# Side-chain changes in a minibinder against a Paenibacillus DUF4476 protein

The binder covered a largely hydrophobic surface, built from helices and loops and edged by lysine and arginine, on a DUF4476 domain-containing protein from an unclassified Paenibacillus.

Target sequence: MQKSDWEQKMDMALIDVAAINSALESNLKMIQLKAMFKIVQSGLFNDKTIAVLQSMSKRFEKDKDQVMGVYMLGHFSLATLFEICNKKNSDSFKSVFDVLDEDTQRQVNILIKSKSLYQS

Starting binder, 92 residues: SDEEERKFIAPIVRYMLNVFDDFDKEAEQVSEKDPEALKKIVEKFFKKFEKREKDFGNEDAKELFQDALENMIEAMEELEKLIRKSNEKEKQ

Modelled complex:
């Protein structure tokens, strides 16, 4: 049986970069968040993935972007960028993180310092 | 404090994602011809998540958990809608 459009977007395997990028570009916060965790856990990403994460790192509208409490998709996207950054990619994280207000920077740092966050 | 927030954030997020994974696996096993079975799965995982809320004794952790629960319900309901639309297309 062929997977439908929803099954492709909801595919828990997320076995390649194309599936991961599709999940990040979905309109469902939980699918986007799951994709972010898979990126760190699997190491599967490309330049498009980084660009999408950087775009998502600006999502701090409580009505649209809340995951829980004060933590929004923007926080998790930045934490994900931090985890996958190397010398080539450090600007994608820093260009967004460095211009955030102090409270938002503190919140992102809480996620980054949560050692168990990305464990499965 | 920051240390207290760290104690609750990761466990709640991991639990939320794990419950969503379990929901997705169960939803994949449901007959595509029975959309009411999918609604029952949503209700099952809603009750499972809600029951876990009672295990947190900290009011701040409970509030975070309730926000996560609301996002889980929205995601499950959107999945149900997408599955229903996909099933209608396949019958054409």

All structures and outcomes here were predicted by computation, and none came from an experiment.

The binder's first helix ran from the target's Arg106 and Ile110, across Met68 and Phe37, to Met30. Its third helix lay along the target's Gln66–Gly69 loop and reached Leu28 and Trp6. Each candidate was made from the best design so far, called the template, and compared with it.

## Candidate 1: Arg14→Phe, Glu78→Met, Leu79→Trp

With Arg14→Phe, Glu78→Met and Leu79→Trp, predicted affinity fell. In the template, Arg14 had hydrogen-bonded to the target's Ser116, which a phenylalanine side chain cannot do. On the third helix, Glu78 had touched the target's Leu28, and Leu79 its Trp6 and Met10. The candidate could not be placed reliably, and no single change could be blamed.

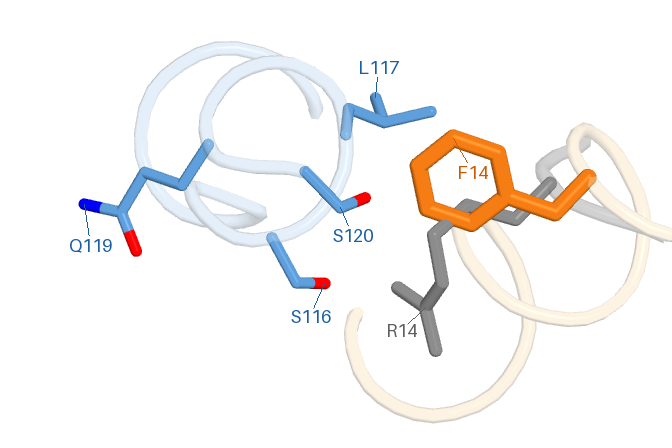
Arg14→Phe near the target's Ser116, Leu117 and Gln119, with the old side chain gray, the new one orange and target residues blue. These views use one predicted model apiece and draw its polar contacts as dashes; only those that persist from model to model count as bonds in the text.

## Candidate 2: Ile9→Val

Swapping in Ile9→Val gave a stronger predicted binder. This first-helix position kept the target's Met68 and Tyr71 but let go of Leu111. Binder Glu5 and Arg14 gained packing against the target's Ile110 and Leu117, respectively, so the shorter side chain may have let the helix settle. This became the template.

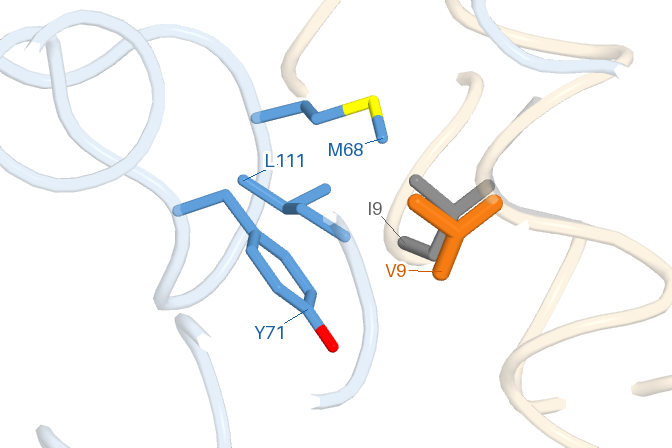
Ile9→Val beside the target's Met68, Tyr71 and Leu111.

## Candidate 3: Asp67→Ile

Asp67→Ile yielded a binder expected to grip less firmly. On the third helix, Asp67 had hydrogen-bonded to the backbone of the target's Gly69. Isoleucine lay along the loop from Gln66 to Gly69 without that bond, and binder Met16 lost the target's Val67. Broader packing apparently could not replace the polar contact.

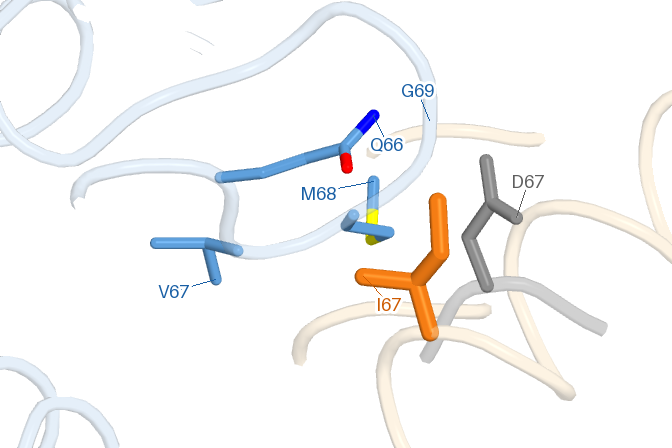
Asp67→Ile against the target's Gln66–Gly69 loop.

## Candidate 4: Glu32→Ser, Ala68→Asp

Glu32→Ser and Ala68→Asp sent computed binding far down, leaving no trustworthy pose. Glu32, in a binder loop, had lacked a steady partner, while Ala68 had just grazed the target's Val67 and Met68. A charge beside those nonpolar residues could be costly, although the changes were not separated.

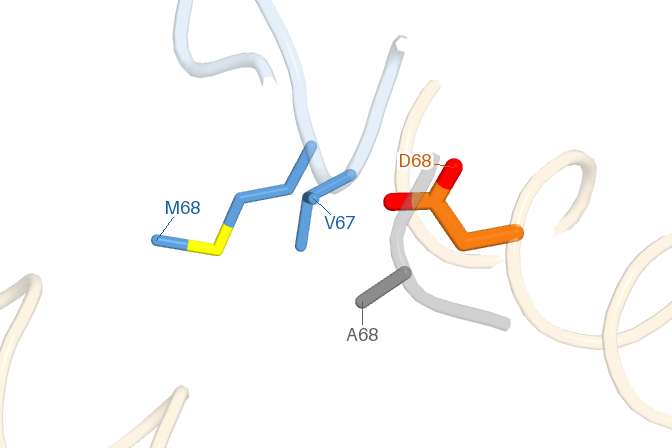
Ala68→Asp, laid onto the template's pose, near the target's Val67 and Met68.

## Candidate 5: Val9→Tyr, Glu32→Thr, Ile83→Phe

When Val9→Tyr, Glu32→Thr and Ile83→Phe were introduced, predicted binding declined sharply, and the binder's placement became uncertain. Val9 had sat against the target's Met68 and Tyr71, Ile83 against its Trp6, and Glu32 against nothing consistently. Crowding by either new ring was plausible but unproven.

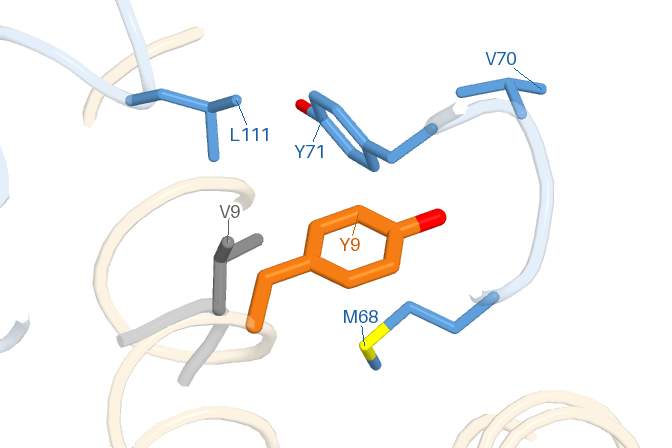
Val9→Tyr among the target's Met68, Val70, Tyr71 and Leu111.

## Candidate 6: Ala75→Glu

The change Ala75→Glu left the modelled hold neither tighter nor looser. From the third helix, alanine had touched only the target's Met30. Glutamate also reached Leu28 and Lys29 and hydrogen-bonded to the Lys29 and Met30 backbone. The cost of stripping water from a carboxylate may have offset those gains. The template kept alanine.

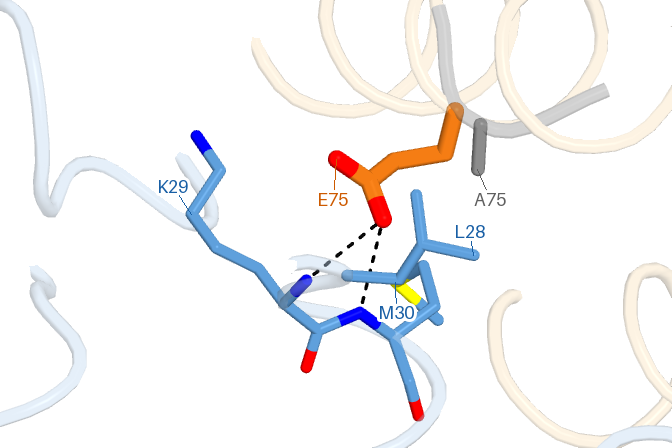
Ala75→Glu beside the target's Leu28, Lys29 and Met30.

## Candidate 7: Asp67→Ser

With Asp67→Ser, predicted affinity rose. Serine kept aspartate's packing on the target's Met68 and its bond to the Gly69 backbone, and added a hydrogen bond to Gln66. Taken with the isoleucine result, this suggested that the loop suited a small polar partner. Ser67 entered the template.

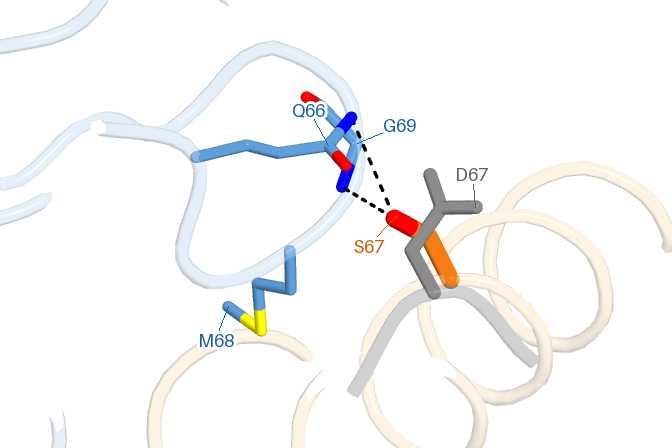
Asp67→Ser with the target's Gln66, Met68 and Gly69.

## Candidate 8: Asp2→Val

Swapping in Asp2→Val gave a weaker predicted binder. At the start of the first helix, aspartate had touched the target's Arg106 and Ile110, whereas valine kept only Ile110. Binder Val9 gained Ile110, but Arg14 and Ser67 lost hydrogen bonds to the target's Ser116 and Gln66, respectively. Releasing Arg106 may have shifted the binder.

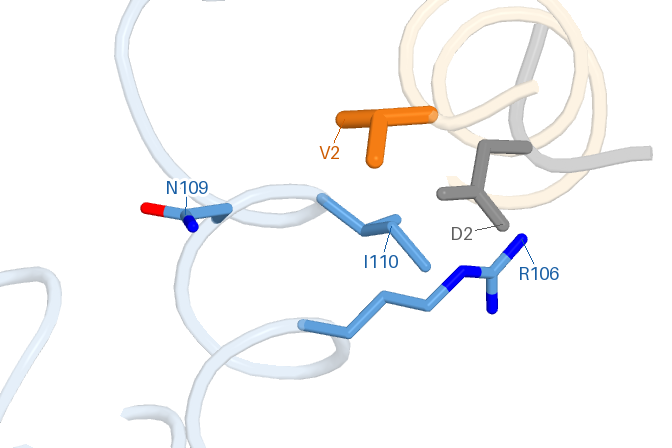
Asp2→Val near the target's Arg106, Asn109 and Ile110.

## Candidate 9: Asp2→Asn

Asp2→Asn yielded a binder expected to grip about as firmly as the template. Asparagine retained both of aspartate's target partners, Arg106 and Ile110, and hydrogen-bonded to the arginine. A polar group therefore seemed sufficient here, even without a charge. Asp2 stayed.

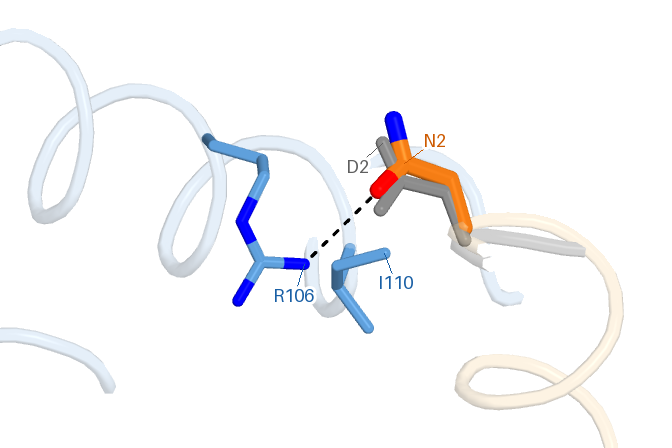
Asp2→Asn beside the target's Arg106 and Ile110.

## Candidate 10: Phe20→Ile

Phe20→Ile brought computed binding down. The ring had extended from the first helix to the target's Met12, Met30 and Ile31, while isoleucine made no lasting contact. Hydrophobicity alone was apparently not enough, and the patch seemed to need the ring's reach.

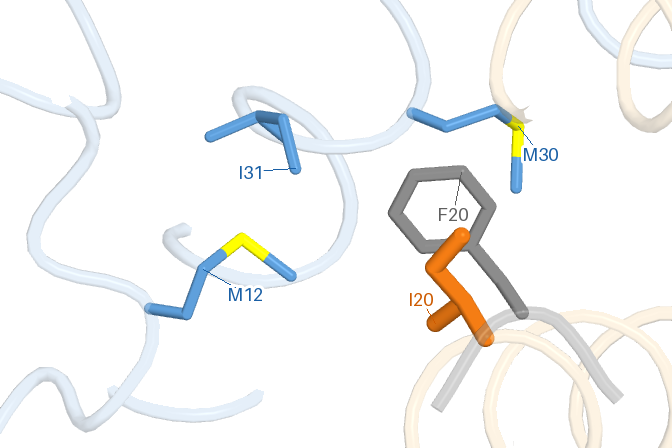
Phe20→Ile facing the target's Met12, Met30 and Ile31.

## Candidate 11: Met16→Gln

When Met16→Gln was introduced, predicted binding improved. Methionine, midway along the first helix, had packed on the target's Met30 and Val67. Glutamine kept Met30 and hydrogen-bonded to the Val67 backbone, probably satisfying a polar group that methionine could not. Other contacts shifted both ways, including loss of the bond from binder Ser67 to the target's Gln66. Gln16 was carried forward.

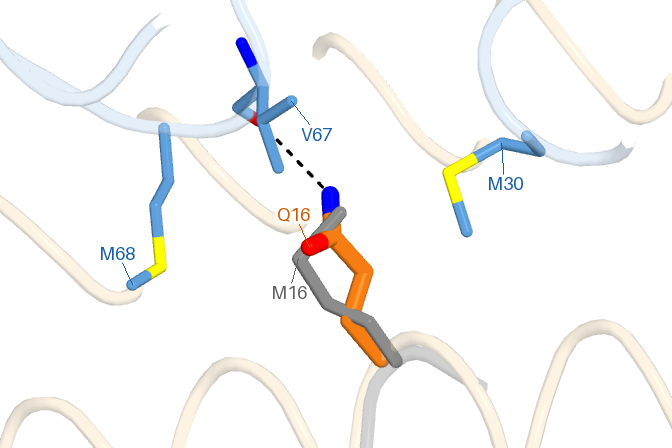
Met16→Gln among the target's Met30, Val67 and Met68.

## Candidate 12: Leu17→Val, Ser86→Lys

The changes Leu17→Val and Ser86→Lys tightened the modelled hold. Valine kept leucine's contacts with the target's Leu33, Lys34 and Phe37 but gave up Met30, and binder Asp24 gained a salt bridge to Lys34. Neither serine nor lysine at binder position 86 touched the target steadily. A closer fit around valine was possible, but the credit could not be divided. Both entered the template.

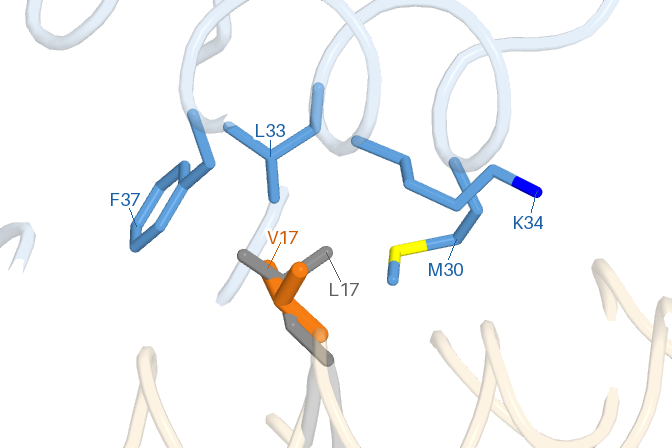
Leu17→Val with the target's Met30, Leu33, Lys34 and Phe37.

## Candidate 13: Ala75→Glu

With Ala75→Glu in this newer template, predicted affinity stayed about where it was. Glutamate again extended alanine's Met30 contact to the target's Leu28 and Lys29, with the same backbone hydrogen bonds. Binder Arg14 rearranged its contacts and Asp24 lost its salt bridge. The change was not kept.

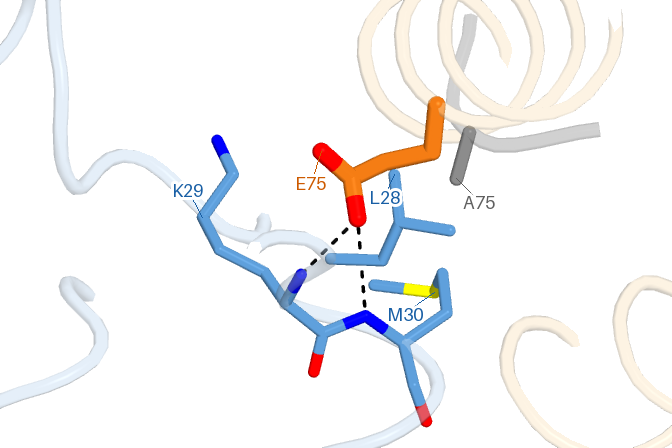
Ala75→Glu against the target's Leu28, Lys29 and Met30.

## Candidate 14: Glu28→Leu

Swapping in Glu28→Leu left predicted binding much like the template's. Glutamate, late in the first helix, had had no steady partner. Leucine packed on the target's Trp6 and Met10, and binder Ile83 and Lys86 also met Trp6. The contacts did not explain why this brought no gain, and Glu28 remained.

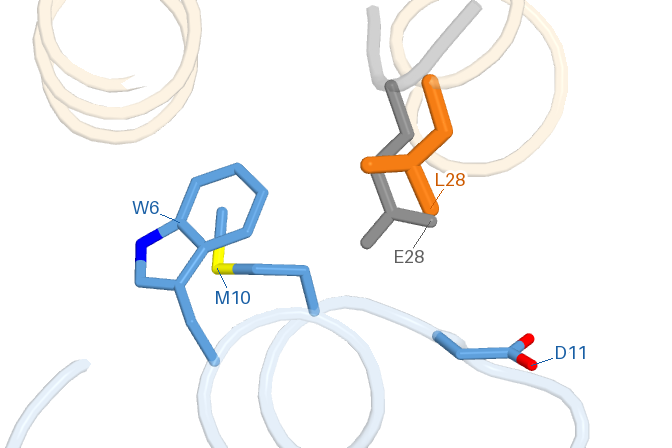
Glu28→Leu near the target's Trp6, Met10 and Asp11.

## Candidate 15: Ala10→Trp, Val17→Phe, Asp21→Leu

Ala10→Trp, Val17→Phe and Asp21→Leu yielded a binder expected to grip far less firmly, with no dependable pose. Along the first helix, Ala10 had touched the target's Leu117, Val17 had rested on its Leu33, Lys34 and Phe37, and Asp21 had formed a salt bridge with Lys34. Added bulk, the lost charge or both may have been responsible.

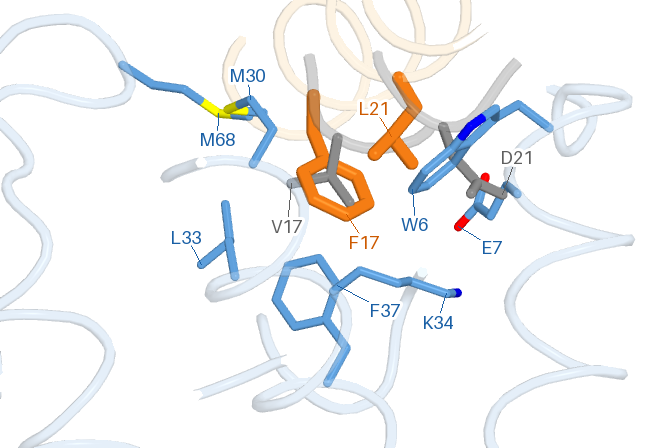
Val17→Phe and Asp21→Leu, with target residues including Met30, Leu33, Lys34 and Phe37.

## Candidate 16: Ala75→Glu, Glu78→Leu, Asn87→Trp

Ala75→Glu, Glu78→Leu and Asn87→Trp together moved computed binding up. Glu75 again added the target's Leu28 and Lys29 to alanine's Met30 contact and bonded to the backbone there. Leu78 kept glutamate's contact with the target's Leu28, offering it a nonpolar partner, while binder position 87 had no steady contact before or after. Glu75 alone had made little difference, so the gain probably involved the other changes or the combination. All were kept.

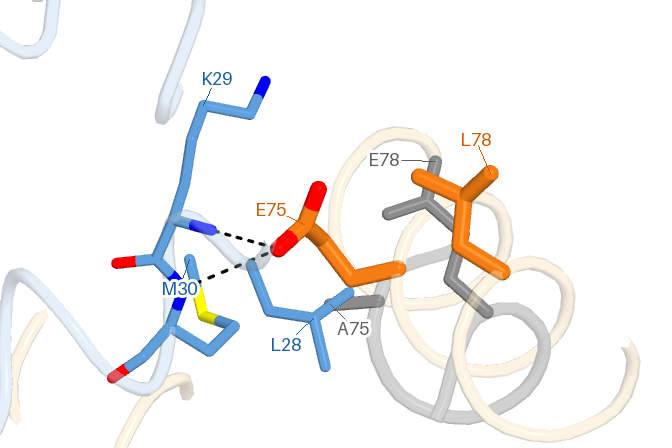
Ala75→Glu and Glu78→Leu beside the target's Leu28, Lys29 and Met30.

## The resulting design

Candidate 16 was the best overall, with a confidently modelled interface and far stronger predicted binding than the start. It carried Ile9→Val, Met16→Gln, Leu17→Val, Asp67→Ser, Ala75→Glu, Glu78→Leu, Ser86→Lys and Asn87→Trp.

Final sequence: SDEEERKFVAPIVRYQVNVFDDFDKEAEQVSEKDPEALKKIVEKFFKKFEKREKDFGNEDAKELFQSALENMIEEMELLEKLIRKKWEKEKQ

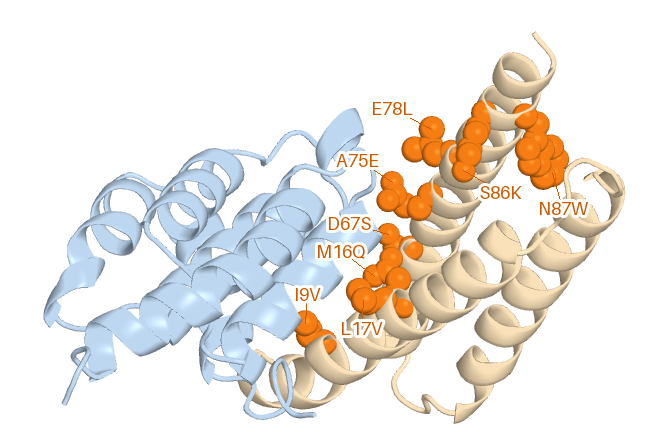
The whole final complex, with the target pale blue, the binder pale orange and side chains that differ from the start as orange spheres.

## What the target wanted from a binder

The predictions favored compact hydrophobic side chains along the first helix, with Val9, Val13 and Val17 covering the target's Tyr71, Met68, Phe37 and Leu33. Binder position 20 did better with phenylalanine, long enough to reach the target's Met30.

Polar partners were favored at the target's Gln66–Gly69 loop, where binder Gln16 and Ser67 hydrogen-bonded to the backbone. Binder position 2 suited aspartate or asparagine facing the target's Arg106. The best design also kept Arg14 against the backbone of the target's Ser116 and Gln119, and Asp21 against its Lys34. Binder Glu75 and Leu78 met the target's Leu28–Met30 stretch, although a benefit appeared only in combination with Trp87.

The predictions argued against branched hydrophobic residues at binder positions 2 and 67, and against shortening Phe20. Aromatic rings at binder positions 9, 10, 14 and 17 and a charge at 68 were also suspect, though each was tried only alongside other changes. Extra contacts alone, as with binder Leu28, did not ensure stronger predicted binding.